Designing an antibody Fv against a YabP/YqfC family sporulation protein

The target is a YabP/YqfC family sporulation protein from unclassified Oscillospiraceae.

Target sequence: MKHKISDSLRLPSDLTRGDMLVSVTGRHEIFVENYKGIIEYTDCRIMLSGKSGSVLLLGKGLSVVYYTGDEMKVEGTLDNICFLE

Starting Fv, with heavy (HC) and light (LC) chains each numbered sequentially: VH: QVQLVQSGAEVKKPGSSVKVSCKASGGTFSNYGVSWVRQAPGQGLEWMGGIIPIFGIPNYAQKFQGRVTITADESTSTAYMELSSLRSEDTAVYYCARSLDLYHINVFDVWGKGTTVTVSS VL: QSVLTQPPSVSAAPGQKVTISCSGSSSYDADNGVSWYQQLPGTAPKLLIYDDDERPSGIPDRFSGSKSGTSATLGITGLQTGDEADYYCGTQGDDPNDILVFGGGTKLTVL

All structures and binding effects here are predicted by computation, and none is measured.

Trial 1. Problem: HC Tyr103 lies against target Gly37, Ile39 and Ser49, hydrogen-bonding to Ser49 and the Ile38 backbone. LC Asp31 forms a salt bridge with target Lys51. What does HC Tyr103Met/LC Asp31Ser do? Solution: Predicted binding is essentially unchanged, so the start remains the working design. The salt bridge and Ser49 bond disappear, but methionine keeps the packing and HC Leu102 takes over the backbone bond, which may compensate.

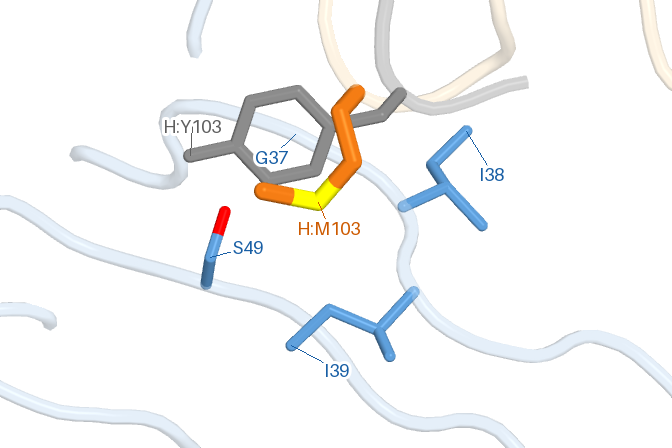
HC Tyr103Met beside target Gly37, Ile38, Ile39 and Ser49, with the old side chain gray, the new one orange and target residues blue. Each close-up shows one of several predicted models, with close polar atoms joined by dashes; the description keeps to bonds found in a majority of the models.

Trial 2. Problem: LC Asp31 pairs with target Lys51, while LC Pro96 touches target Thr68 and shares a backbone hydrogen bond with Gly69. How does LC Asp31Asn/Pro96His fare? Solution: It is predicted to be harmless, but is not adopted. Asparagine bonds to the target Asn34 backbone, and histidine keeps Thr68 while losing the Gly69 bond. Neither original side chain seems essential.

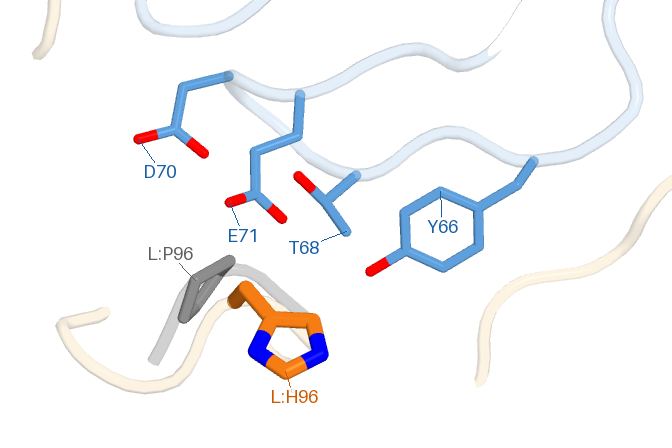
LC Pro96His with target Tyr66, Thr68, Asp70 and Glu71.

Trial 3. Problem: HC Ile57 lies along the target strand from Val64 to Tyr67, and HC Asn59 hydrogen-bonds to that tyrosine's backbone. What follows from HC Ile57Arg/Asn59Ile? Solution: Predicted binding is reduced. Arginine bonds to the strand's backbone but packs less widely, and isoleucine touches target Tyr67 and Thr68 without asparagine's bond. HC Tyr103 also loses its hydrogen bonds. The new contacts apparently cannot repay these losses.

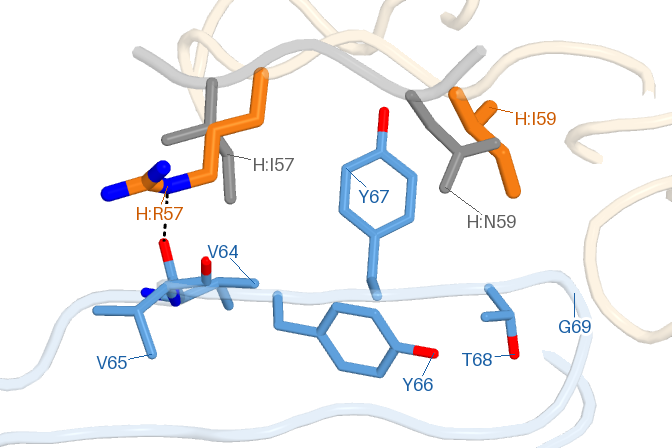
HC Ile57Arg/Asn59Ile along target Val64 through Gly69.

Trial 4. Problem: HC Ile52 rests against target Tyr67, which HC Pro58 only grazes. What happens with HC Ile52Val/Pro58Lys? Solution: The pair is strongly disfavored by the calculation. No reliable bound structure emerges, so contacts cannot explain why. Shortening isoleucine might loosen packing, or removing proline might reshape the loop.

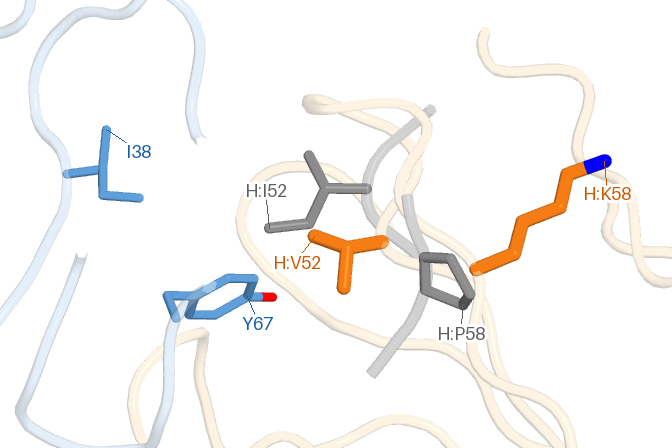
HC Ile52Val/Pro58Lys near target Ile38 and Tyr67.

Trial 5. Problem: HC Ile54 contacts target Tyr41, and HC Ile57 covers target Val64 through Tyr67. What is the effect of HC Ile54Phe/Ile57Val? Solution: It is predicted to diminish binding. Phenylalanine hardly reaches Tyr41 despite its size, and valine retains only Tyr67. Thinner packing at either site could be responsible.

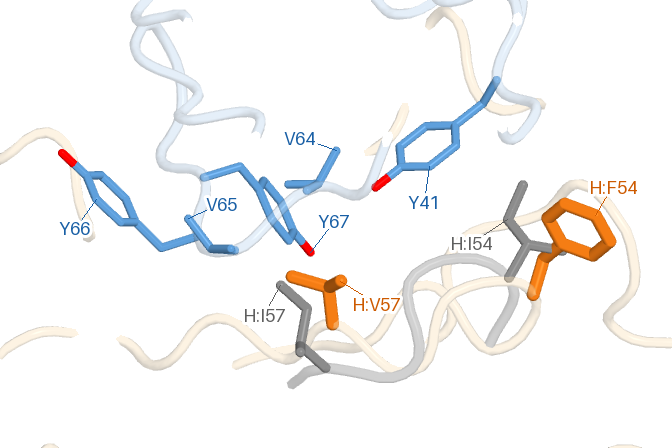
HC Ile54Phe/Ile57Val with target Tyr41 and Val64 through Tyr67.

Trial 6. Problem: HC Ile57 covers that same strand, while HC Tyr103 meets target Gly37 through Ile39 and Ser49. How does HC Ile57Val/Tyr103Leu compare? Solution: Predicted binding is improved, and this becomes the working design. Valine touches target Val65 and Tyr67, leucine covers Gly37 and Ile39, and the backbone bond to Ile38 passes to HC Leu102. A compact aliphatic residue may suit this nonpolar patch, although neither mutation is tested alone.

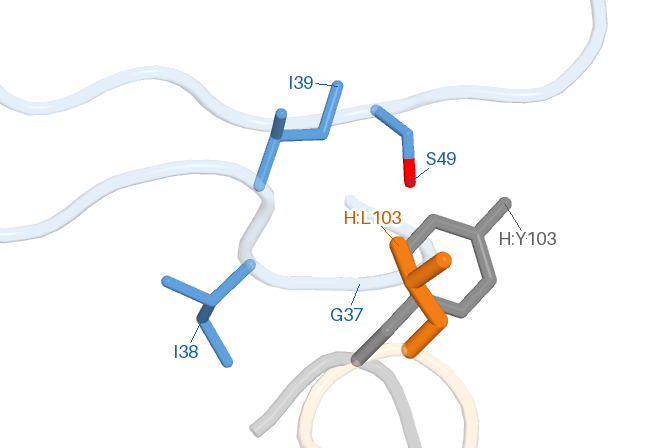
HC Tyr103Leu beside target Gly37, Ile38, Ile39 and Ser49.

Trial 7. Problem: HC Pro58 skims target Tyr67, and HC Ile105 leans against it. Does HC Pro58Gly/Ile105Leu matter? Solution: Predicted binding is about unchanged, and the working design stays. Glycine remains marginal, while leucine contacts target Ile38 instead, plausibly an even hydrophobic trade. Proline itself appears dispensable here.

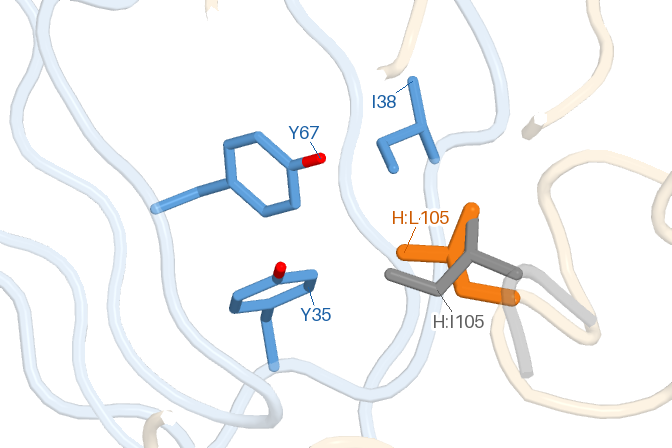
HC Ile105Leu among target Tyr35, Ile38 and Tyr67.

Trial 8. Problem: HC Phe55 nestles among target Ile38, Tyr41, Val64, Tyr67 and Met72. HC Leu102 holds target Ile38 through packing and a backbone bond. What comes of HC Phe55Leu/Leu102Ile? Solution: Predicted binding is sharply reduced. HC Leu55 loses Ile38 and Met72, and HC Ile102 makes only glancing contacts, without the bond. Leucine probably underfills the ring's site, and isoleucine's branch near the backbone may hinder pairing.

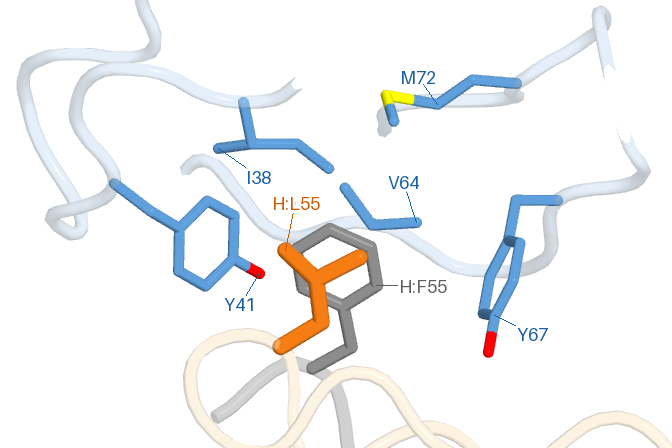
HC Phe55Leu among target Ile38, Tyr41, Val64, Tyr67 and Met72.

Trial 9. Problem: With HC Pro58 brushing target Tyr67 and HC Leu102 holding target Ile38, what does HC Pro58Val/Leu102Asp do? Solution: It is computed to be highly unfavorable. The complex cannot be modelled with confidence, so any explanation is tentative. Placing a carboxylate against nonpolar Ile38 would probably be costly, though valine may contribute too.

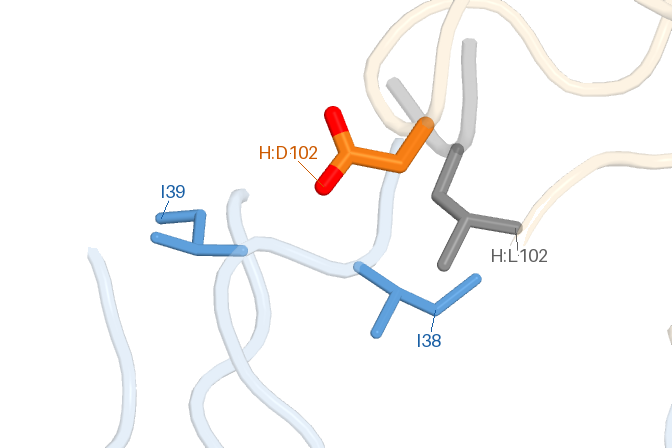
HC Leu102Asp, overlaid on the earlier design's pose, with target Ile38 and Ile39.

Trial 10. Problem: HC Val57 touches target Val65 and Tyr67, and LC Ile99 spans target Tyr67 through Gly69. What about HC Val57Arg/LC Ile99Ser? Solution: This is predicted to diminish binding greatly. Arginine again bonds to the strand's backbone, and serine bonds to target Gly69, but isoleucine's packing and the LC Pro96 backbone bond vanish. As in trial 3, added hydrogen bonds seem a poor substitute for nonpolar contact.

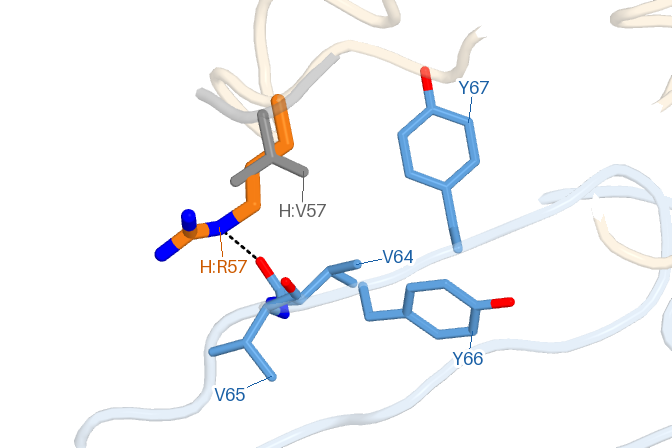
HC Val57Arg along target Val64 through Tyr67.

Trial 11. Problem: HC Leu103 covers target Gly37 and Ile39, and LC Asp31 pairs with target Lys51. Where does HC Leu103Gly/LC Asp31Tyr lead? Solution: It is disfavored by the calculation. Tyrosine trades the salt bridge for packing against target Arg17, Gly18 and Lys51, while glycine makes little contact. Since earlier trials tolerate losing that bridge, the missing leucine is the likelier cause.

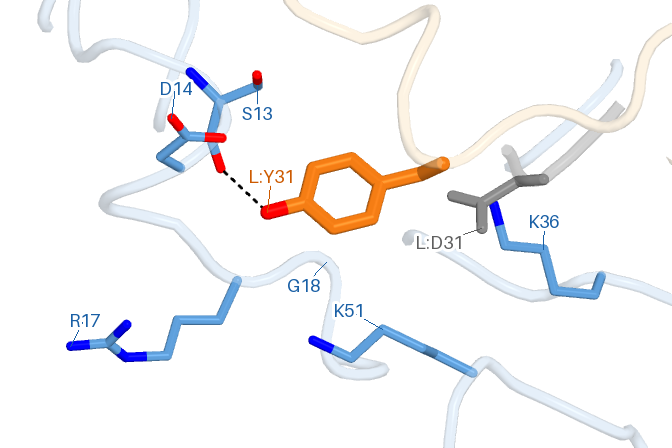
LC Asp31Tyr near target Arg17, Gly18, Lys36 and Lys51.

Trial 12. Problem: HC Gly50 scarcely reaches target Tyr67, and LC Gly33 has no consistent partner. What does HC Gly50Asp/LC Gly33Asp bring? Solution: It is predicted to boost binding, and both mutations join the working design. HC Asp50 touches and hydrogen-bonds to Tyr67, which gains a bond from the HC Ile52 backbone and loses one from HC Asn59. LC Tyr28 now reaches target Lys4. LC Asp33 still lacks a partner, so HC Asp50 is the more obvious contributor, though an indirect LC loop effect is possible.

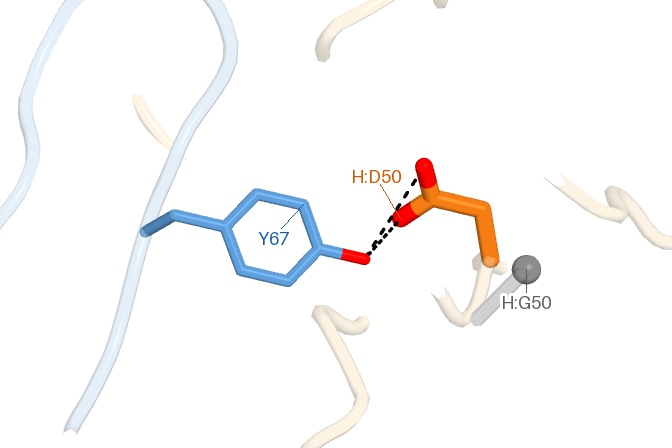
HC Gly50Asp beside target Tyr67.

Trial 13. Problem: HC Asp50 bonds to target Tyr67, with HC Pro58 at its fringe. How does HC Asp50Ile/Pro58Met fare? Solution: It is predicted to be very harmful. There is no trustworthy complex to inspect. Isoleucine cannot supply aspartate's hydrogen bond and may crowd the tyrosine, but methionine's share is unknown.

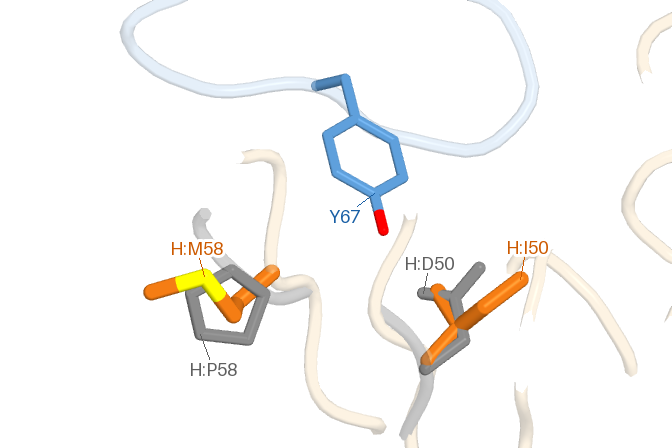
HC Asp50Ile/Pro58Met, overlaid on the earlier design's pose, with target Tyr67.

Trial 14. Problem: LC Asp31 pairs with target Lys51, and LC Pro96 now meets target Thr68, Gly69 and Glu71. What results from LC Asp31Pro/Pro96Val? Solution: Predicted binding is roughly unchanged, and neither mutation is kept. The salt bridge goes, valine contacts target Lys2 instead, and LC Tyr28 leaves target Lys4. Both mutated positions again look permissive.

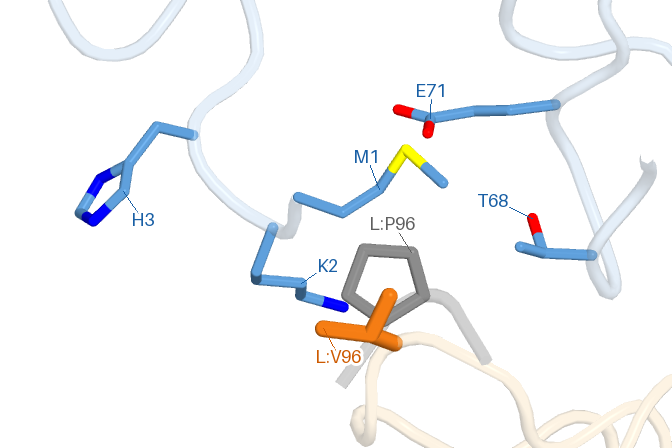
LC Pro96Val with target Lys2, Thr68 and Glu71.

Trial 15. Problem: HC Leu102 holds target Ile38, while LC Tyr28 lies against target Lys4 and Asp7. What is expected of HC Leu102Ile/LC Tyr28Ile? Solution: Predicted binding is greatly reduced. HC Ile102 again loses the backbone bond and close packing, LC Ile28 finds no lasting contact, and the salt bridge to target Lys51 breaks. The echo of trial 8 implicates HC Leu102Ile without isolating it.

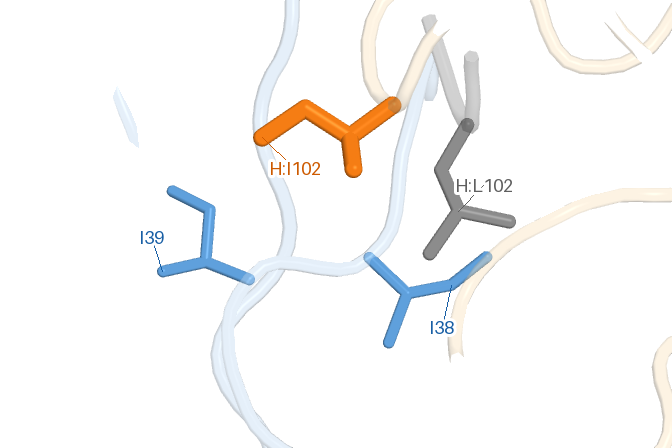
HC Leu102Ile, with the old binder overlaid on the new pose, beside target Ile38 and Ile39.

Trial 16. Problem: HC Val57 rests on target Tyr67, and LC Tyr28 on target Lys4 and Asp7. What happens with HC Val57Ala/LC Tyr28Ser? Solution: The change is computed to be strongly unfavorable. Alanine offers only a backbone bond to Tyr67, and serine has no stable partner. Both side chains are probably too short to preserve the packing.

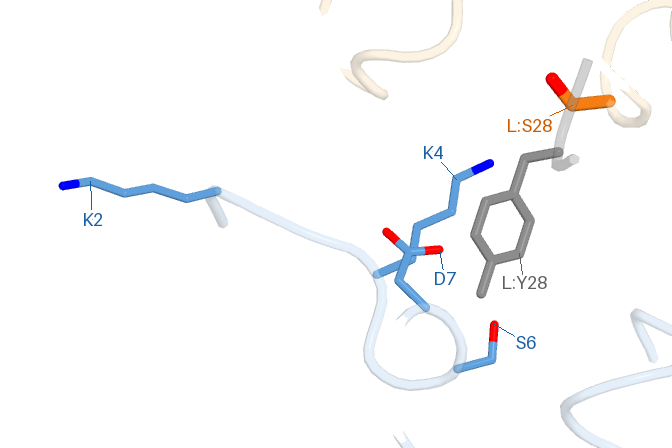
LC Tyr28Ser near target Lys2, Lys4, Ser6 and Asp7.

Trial 17. Problem: Neither LC Asp33 nor LC Asp98 consistently touches the target. Does LC Asp33Glu/Asp98Asn make a difference? Solution: It is favored by the calculation and becomes the working design. Glutamate forms a salt bridge with target Lys36, presumably because its extra methylene supplies the reach. Asparagine makes no regular contact, although removing a charge there could also matter.

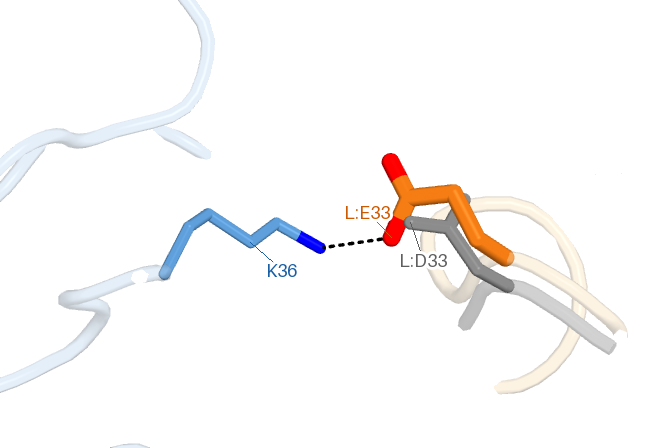
LC Asp33Glu beside target Lys36.

The best design overall comes from trial 17 and carries HC Gly50Asp/Ile57Val/Tyr103Leu and LC Gly33Glu/Asp98Asn. Its predicted binding is greatly improved over the start, and its interface is modelled with confidence.

Final sequence: VH: QVQLVQSGAEVKKPGSSVKVSCKASGGTFSNYGVSWVRQAPGQGLEWMGDIIPIFGVPNYAQKFQGRVTITADESTSTAYMELSSLRSEDTAVYYCARSLDLLHINVFDVWGKGTTVTVSS VL: QSVLTQPPSVSAAPGQKVTISCSGSSSYDADNEVSWYQQLPGTAPKLLIYDDDERPSGIPDRFSGSKSGTSATLGITGLQTGDEADYYCGTQGDDPNNILVFGGGTKLTVL

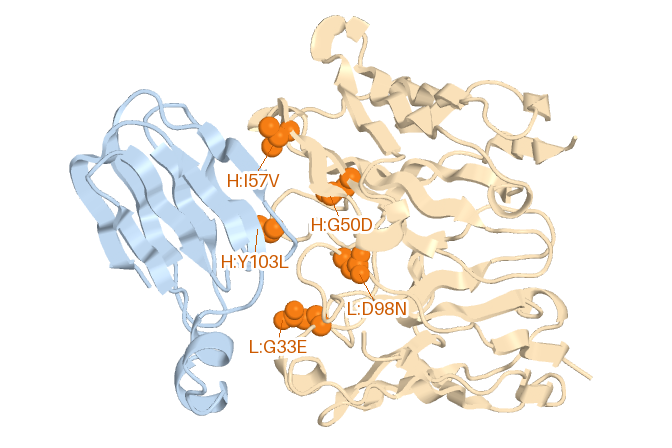
The final complex, with the target pale blue, the binder pale orange and side chains that differ from the start as orange spheres.

What does this target want from a binder? The predictions favor close hydrophobic cover of its strands around Ile38, Tyr41 and Tyr67. That means an aromatic ring at HC Phe55, aliphatic support from HC Ile52, Ile54 and Val57 and LC Ile99, and leucines at HC 102 and 103, the former pairing its backbone with target Ile38. They also favor well-placed polar partners: HC Asp50 for target Tyr67, LC Glu33 for target Lys36, and LC Tyr28 for target Lys4 and Asp7. LC Asp31 finishes paired with target Arg17 and Lys51, although it tolerates several replacements in earlier designs, as does LC Pro96.

Because the mutations come in pairs, these individual preferences are inferences. Taken together, the predictions argue against shrinking the packing residues to glycine, alanine or serine, giving up the HC Phe55 ring, putting isoleucine or aspartate at HC 102, or placing arginine at HC 57, even when it adds hydrogen bonds.